# Interface mutations in a minibinder against an MTTase N-terminal domain

The target is the MTTase N-terminal domain of tRNA-2-methylthio-N(6)-dimethylallyladenosine synthase from Clostridium botulinum.

Target sequence: EFFFIQTFGCQMNEEDSEKLSGMLKSQGYEETENRDEASIVIFNTCCVRENAENKVFGNLGRLKNQKEKNPNLIIALCGCMMQQKGMADEILSRFPYVDIIFGTHNAYKFPEYLHRVQV

Starting binder sequence: QEVVPMEHVDSYIRVRGGTAFVAHNGRVYEARYDFYTFTFERVVAESSSARELERLVFRFAIEFVREALARAA

Computed backbone of the complex, before any changes:
Amino acid sequence: EFFFIQTFGCQMNEEDSEKLSGMLKSQGYEETENRDEASIVIFNTCCVRENAENKVFGNLGRLKNQKEKNPNLIIALCGCMMQQKGMADEILSRFPYVDIIFGTHNAYKFPEYLHRVQV
Amino acid sequence: QEVVPMEHVDSYIRVRGGTAFVAHNGRVYEARYDFYTFTFERVVAESSSARELERLVFRFAIEFVREALARAA
């Protein structure tokens, strides 16, 4: 089976995309650069650039047609934009065909996460 | 049934339909989520490796969605 990752943002997102690709390959998936060939499409998002949200939302809109043609397509979103308070809930409301939302910065981001909670 | 704030778990993936898979204290749980909390329903895996727990959370989320989509077809 094929997966497609599109990275929206900075160099740090590219490193997270490489880790994600490695995890999927270890589970037997193959990476493709052709989105239409994939059974899993992943958008790795970044909250640093102001225009990143518009690009993500526009590309999510295009996935609706692909999902209609292939109802078994899995659409996942990740990255620091998905860690913004309320963003995941908004995405799932506006784009109900999105299946999975997760963050890609877990253990090593833990101290940074605790700091944000305290503020 | 244990209820844990989202910021207290090690990692998580939320899937459509109110289900989540959560790594917490060396275990992966299947859970329900509501805003900022998880209600743990069952343990689905254990590991002493944080990297393995992250991989398992992702695997369980994908498998759960595949099964849900297959039943809808």

All structures and binding effects described here come from computation, not from measurement.

## Helix 1, strand 2 and the adjoining loop

Step 1 tests F to E at position 58, in helix 1 of the binder, with the starting design as the baseline. The predicted verdict is a loss. F58 rests against a nonpolar patch formed by target L20, L24 and F102, whereas the E58 variant cannot be placed reliably on the target. A likely reason is the cost of stripping water from a charged carboxylate beside side chains that offer no compensating interaction.

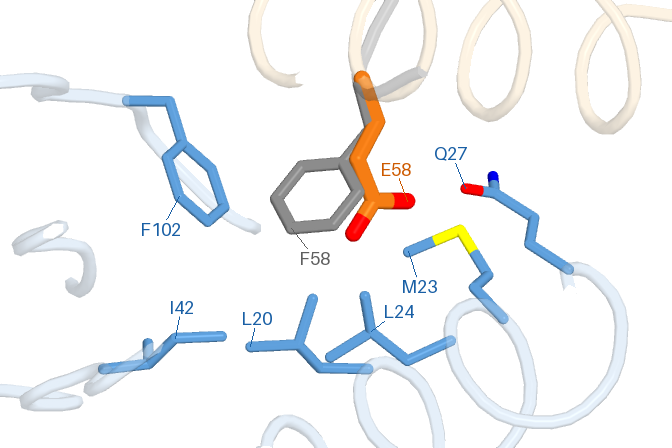
F to E at binder position 58, overlaid on the baseline pose, with the old side chain in gray, the new one in orange and target residues including L20, L24 and F102 in blue. Here and below, any dashes link polar atoms that lie close in one sampled model; the text follows the consensus of the predictions, so the two can differ.

Step 2 introduces D to Q at position 10, in strand 2. Computationally, this variant binds comparably to the baseline. D10 only grazes target N106, while Q10 lies against target F110. Removing the charge and lengthening the side chain thus provides a different contact without an evident benefit, and the mutation is not kept.

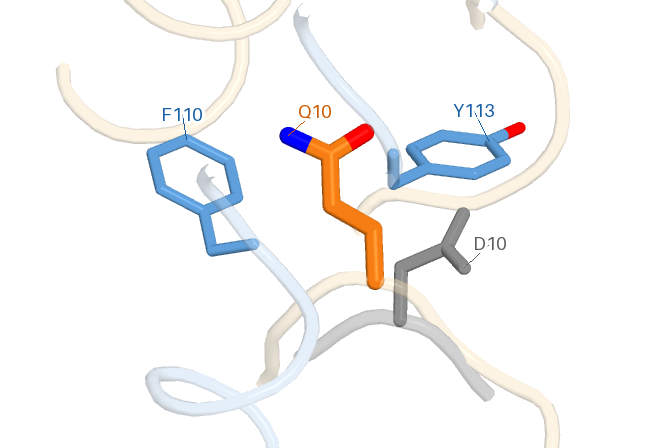
D to Q at binder position 10, with target F110 and Y113.

Step 3, R to D at position 16, is expected to weaken binding greatly. Binder R16, in the loop after strand 2, engages target D99 through packing, a salt bridge and a hydrogen bond between the two backbones, although it also lies near the positive target K67. The D16 variant yields no dependable model of the complex. Reversing the charge probably turns the attraction to D99 into repulsion.

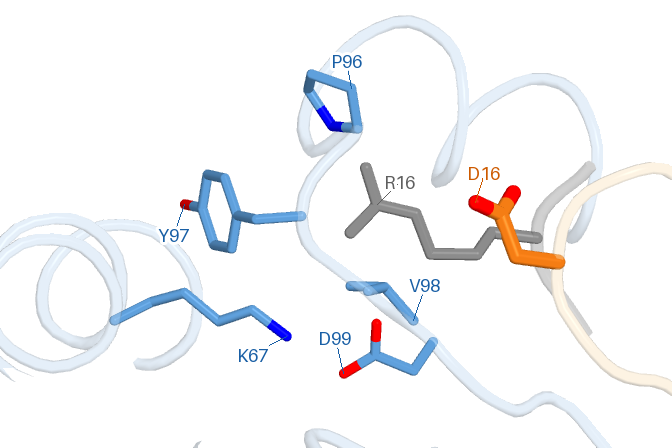
R to D at binder position 16, with target K67, P96 and D99.

Step 4 evaluates D to L at position 10, and the predicted result is neutral. Leucine trades the marginal contact with target N106 for packing against target F110, as glutamine does. Acidic, amide and aliphatic side chains perform alike, which suggests that side-chain identity matters little here. D10 stays.

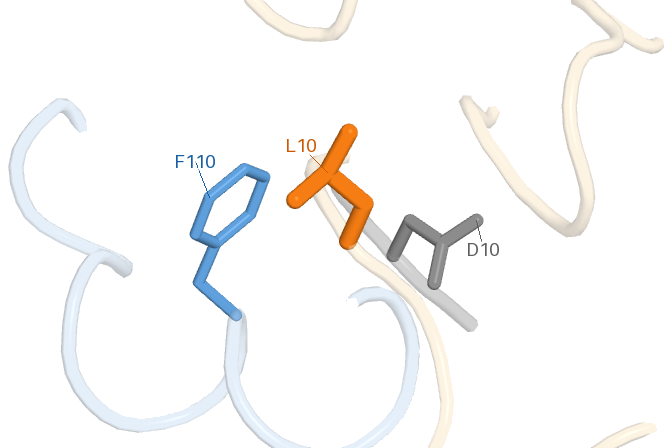
D to L at binder position 10, with target F110.

Step 5 places A to W at position 61, in helix 1. The modelled binding compares very unfavorably with the baseline. A61 makes only a glancing contact with target I100, and with tryptophan no convincing bound arrangement emerges. A light contact need not imply spare room: the helix probably passes too close to the target to admit an indole ring.

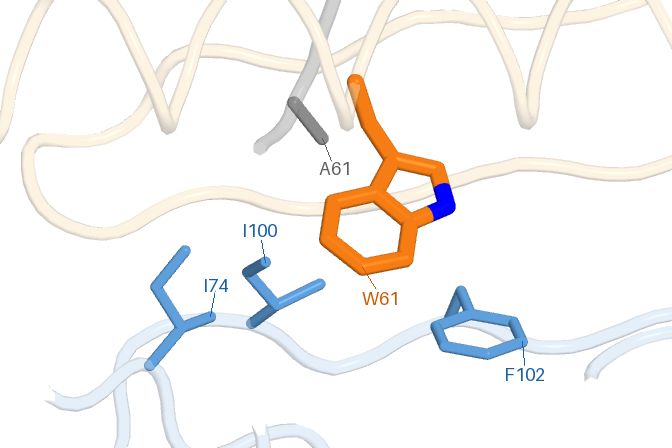
A to W at binder position 61, with target I74, I100 and F102.

In step 6, the expectation for R to E at position 16 is much weaker binding. The baseline has a salt bridge from R16 to target D99, while the placement of the E16 variant is uncertain. Glutamate reaches one methylene farther than aspartate yet also fares very poorly, pointing to their shared negative charge as the likely difficulty.

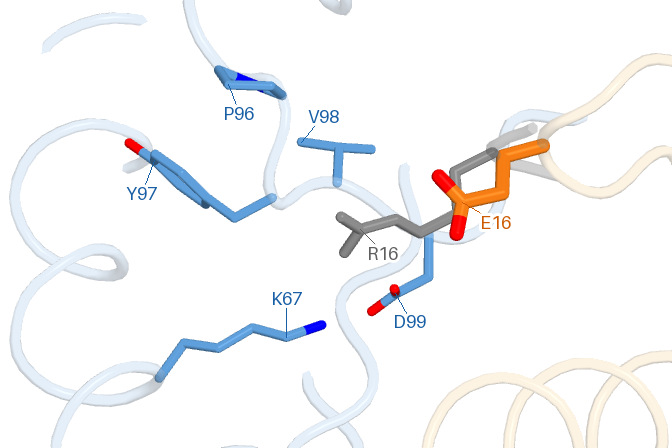
R to E at binder position 16, with target K67, P96 and D99.

Step 7 examines R to I at position 16, and the prediction is a loss. Isoleucine cannot reproduce the ion pair between arginine and target D99, and the modelled complex is too uncertain to assign new contacts. The penalty is smaller than for either acidic residue, consistent with removing an attraction without adding a repulsion.

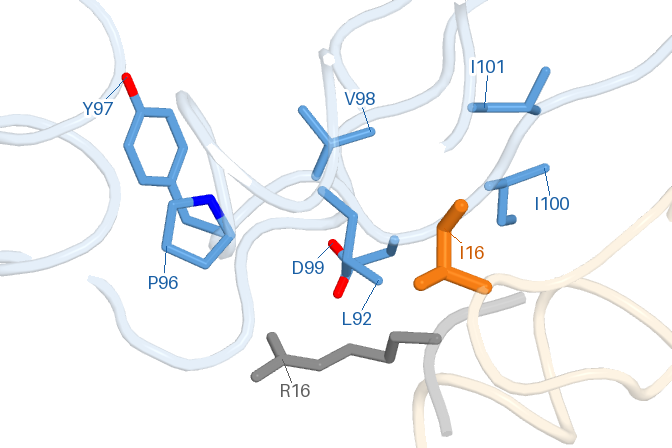
R to I at binder position 16, with target L92 and the segment from P96 to I101.

Step 8 introduces A to M at position 61. In the computation, this variant binds far less favorably than the baseline. Alanine sits just within reach of target I100, but the methionine variant has no well-defined position on the target. Since a flexible chain is tolerated about as poorly as a rigid ring, the limit at this site appears to be volume.

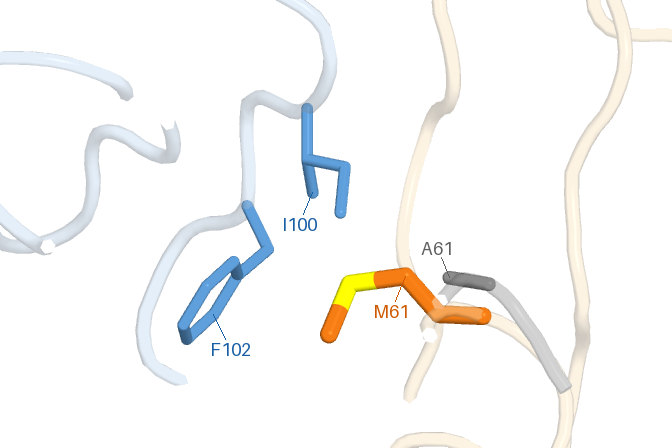
A to M at binder position 61, with target I100 and F102.

Step 9, R to Y at position 16, is predicted to weaken binding. Y16 preserves the main-chain hydrogen bond with target D99 but gives up the salt bridge and the packing against that residue. Relief of the like-charge pairing with target K67 apparently does not make up for this. Arginine ranks above every replacement tried, and the starting design remains the baseline.

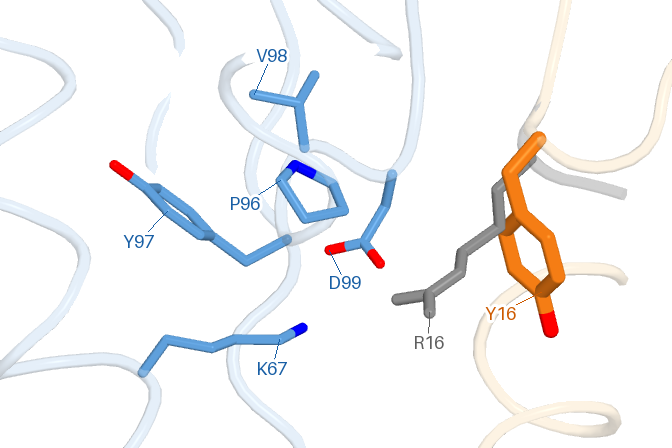
R to Y at binder position 16, with target K67, P96, Y97 and D99.

## Strand 2 and the other binder strands

Step 10 assesses V to G at position 15, in strand 2. The computed verdict is a loss. V15 packs against target I100, whereas G15 only brushes target L92 and D99. The neighboring binder R16 loses its backbone hydrogen bond with D99 and is no longer close to target K67. Binder Y12 gains packing against target F102 and G103 and a backbone hydrogen bond with G103, but these do not compensate. Glycine removes nonpolar surface and allows more backbone motion, which may loosen this end of the strand. V15 is retained.

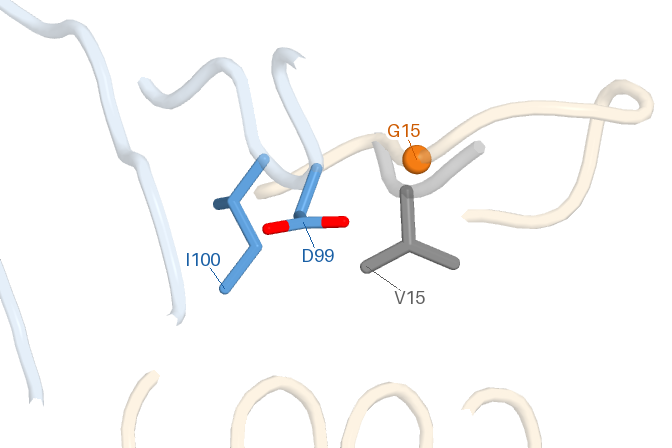
V to G at binder position 15, with target D99 and I100.

Step 11, R to I at position 14, is expected to strengthen binding greatly. Both residues form the same backbone hydrogen bond with target I101, and the differences appear elsewhere. Binder Y12 now meets target F102, binder I13 reaches target I100, and binder R16 donates a hydrogen bond to the backbone of target P96. Binder R66 loses its packing against target Y29.

The direct contact at position 14 does not explain so large an effect. One possibility is that isoleucine, which is β-branched and favors an extended backbone, steadies strand 2 and helps its neighbors engage the target. The I14 variant becomes the baseline.

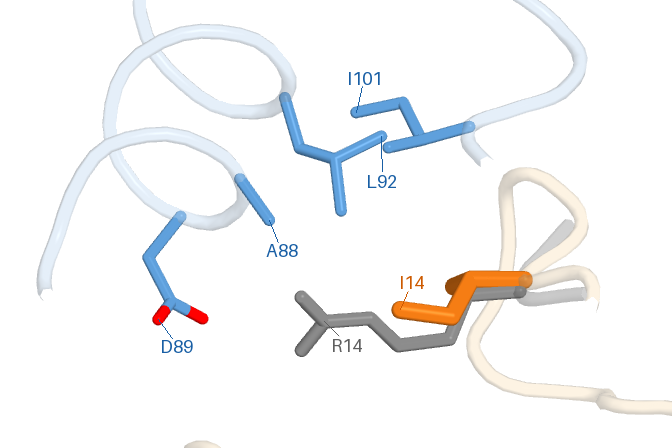
R to I at binder position 14, with target A88, D89, L92 and I101.

Step 12 tests Y to A at position 33, in strand 4, and the predicted result is a loss. Y33 lightly contacts target A88 and D89, while A33 makes no persistent contact. Binder Y36 also loses a hydrogen bond to the backbone of target Q84, although binder E54 gains packing against target M23. The tyrosine ring may support this edge of the interface, or the binder's own fold, more than its sparse contacts suggest. Y33 stays.

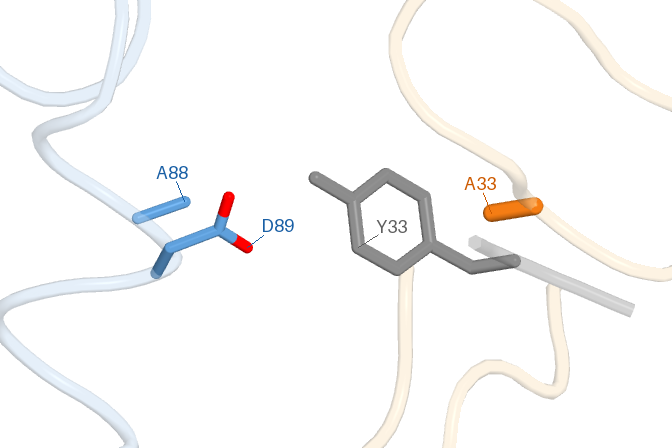
Y to A at binder position 33, with target A88 and D89.

Step 13 introduces V to E at position 4, in strand 1. Modelled binding is on a par with the baseline. Neither residue maintains contact with the target, so the added charge presumably remains in solvent. The mutation is not carried forward.

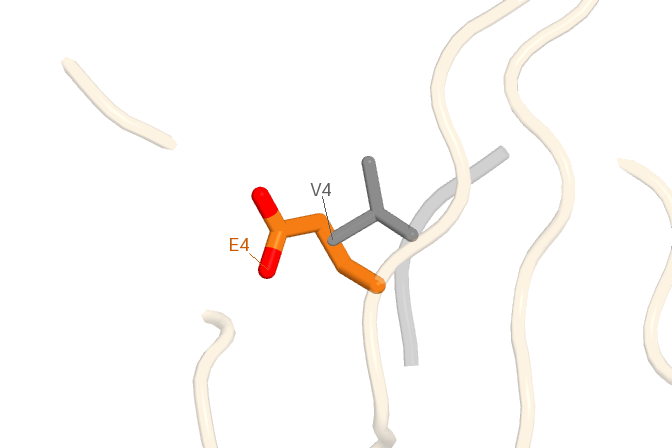
V to E at binder position 4, with no target residue near enough to be shown.

Step 14, Y to F at position 12, is expected to leave binding essentially unchanged. Both rings lie against target F102 and G103, with phenylalanine exchanging a contact with target Y108 for one with target Q83. Binder Y33 settles against target A88 and D89, while binder Y36 loses its hydrogen bond to the target Q84 backbone. The hydroxyl at position 12 seems dispensable, but removing it offers no clear advantage, and the baseline keeps Y12.

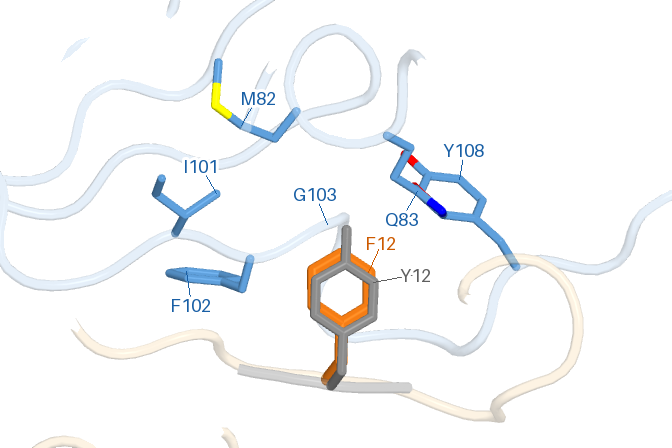
Y to F at binder position 12, with target Q83, F102, G103 and Y108.

Step 15 evaluates I to A at position 13. The predicted verdict is a gain. I13 contacts target I100 and F102, and alanine retains only F102. However, the preceding part of the strand now pairs with the target: binder D10 and Y12 form backbone hydrogen bonds with target H105 and G103, respectively, and binder S11 packs against target T104. The smaller side chain plausibly lets the two strands approach closely over a longer stretch, outweighing the lost contact. A13 joins I14 in the baseline.

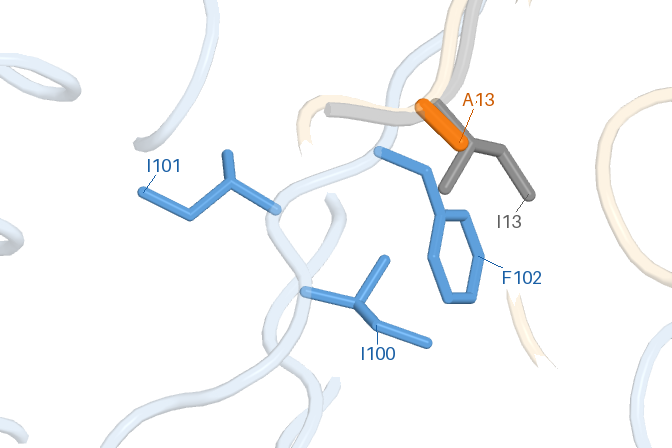
I to A at binder position 13, with target I100, I101 and F102.

## The loop after strand 4 and the helix face

Step 16 places F to W at position 35, in a binder loop. Computationally, the variant binds about as well as the baseline. F35 only skims target D89, and the larger W35 packs against it. Contact between an aromatic ring and an acidic residue probably buries little useful nonpolar surface. The baseline is unchanged.

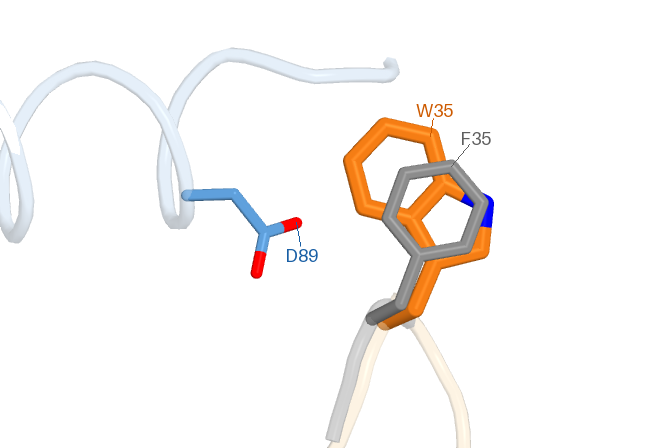
F to W at binder position 35, with target D89.

Step 17, F to Q at position 58, is predicted to strengthen binding. In the current baseline, F58 contacts target L20, M23, L24, I42 and F102. Q58 keeps L20 and F102, and binder R51 gains packing against target K19. The contacts alone do not account for the improvement, although a slimmer side chain may let the helix settle more comfortably.

Glutamine resembles the glutamate of step 1 in shape but is uncharged, which fits the idea that this patch disfavors negative charge. The two mutations are made on different baselines, however, so the comparison does not isolate charge. Q58 is carried forward.

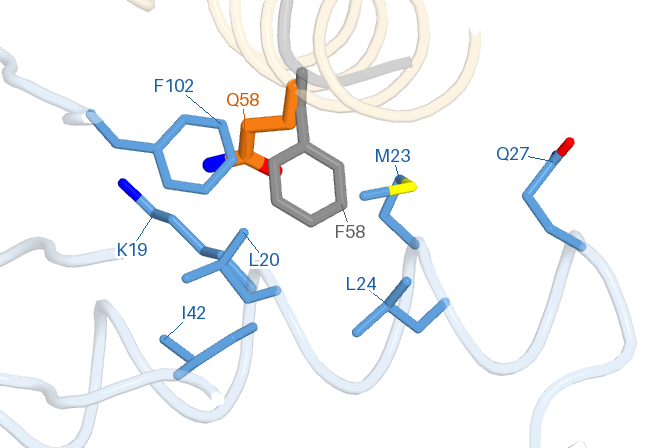
F to Q at binder position 58, with target K19, L20, M23, L24, I42 and F102.

## The complete interface

The highest-ranked variant combines R to I at position 14, I to A at position 13 and F to Q at position 58. It is predicted to bind far better than the starting design, and its interface is modelled with confidence.

Final binder sequence: QEVVPMEHVDSYAIVRGGTAFVAHNGRVYEARYDFYTFTFERVVAESSSARELERLVQRFAIEFVREALARAA

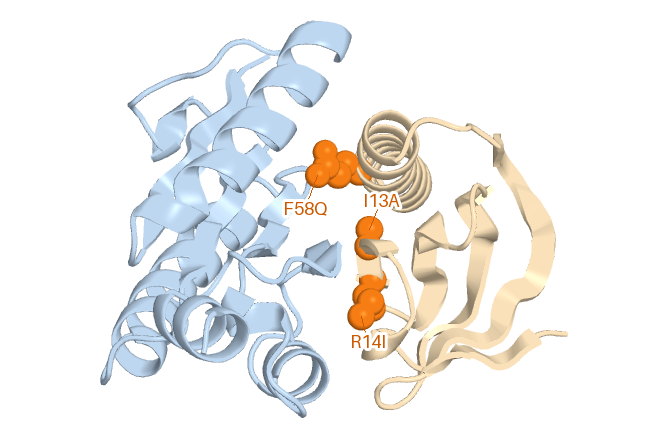
The final complex, with the target in pale blue, the binder in pale orange and the mutated side chains A13, I14 and Q58 as orange spheres.

The predictions favor a binder that pairs its backbone with the target segment from D99 to H105, through binder positions 10, 12, 14 and 16. The preferred side chains along this strand are an aromatic ring at 12, alanine over isoleucine at 13, isoleucine over arginine at 14 and valine over glycine at 15. Position 16 favors arginine, which forms a salt bridge with target D99.

Helix 1 supplies a second contact surface. It favors a small residue at 61 against target I100 and, with A13 and I14 in place, glutamine at 58 against target L20 and F102. Binder I62, V65, R66 and L69 extend this surface, although alternatives there are untested. At the edge, binder Y33 contacts target D89 and is preferred over alanine, while binder Y36 bonds to the backbone of target K85 and G86.

The predictions argue most strongly against acidic residues at 16 and bulky residues at 61, and also against isoleucine or tyrosine at 16 and glutamate at 58. The substitutions tried at 4, 10 and 35 make little predicted difference, even where they add a contact.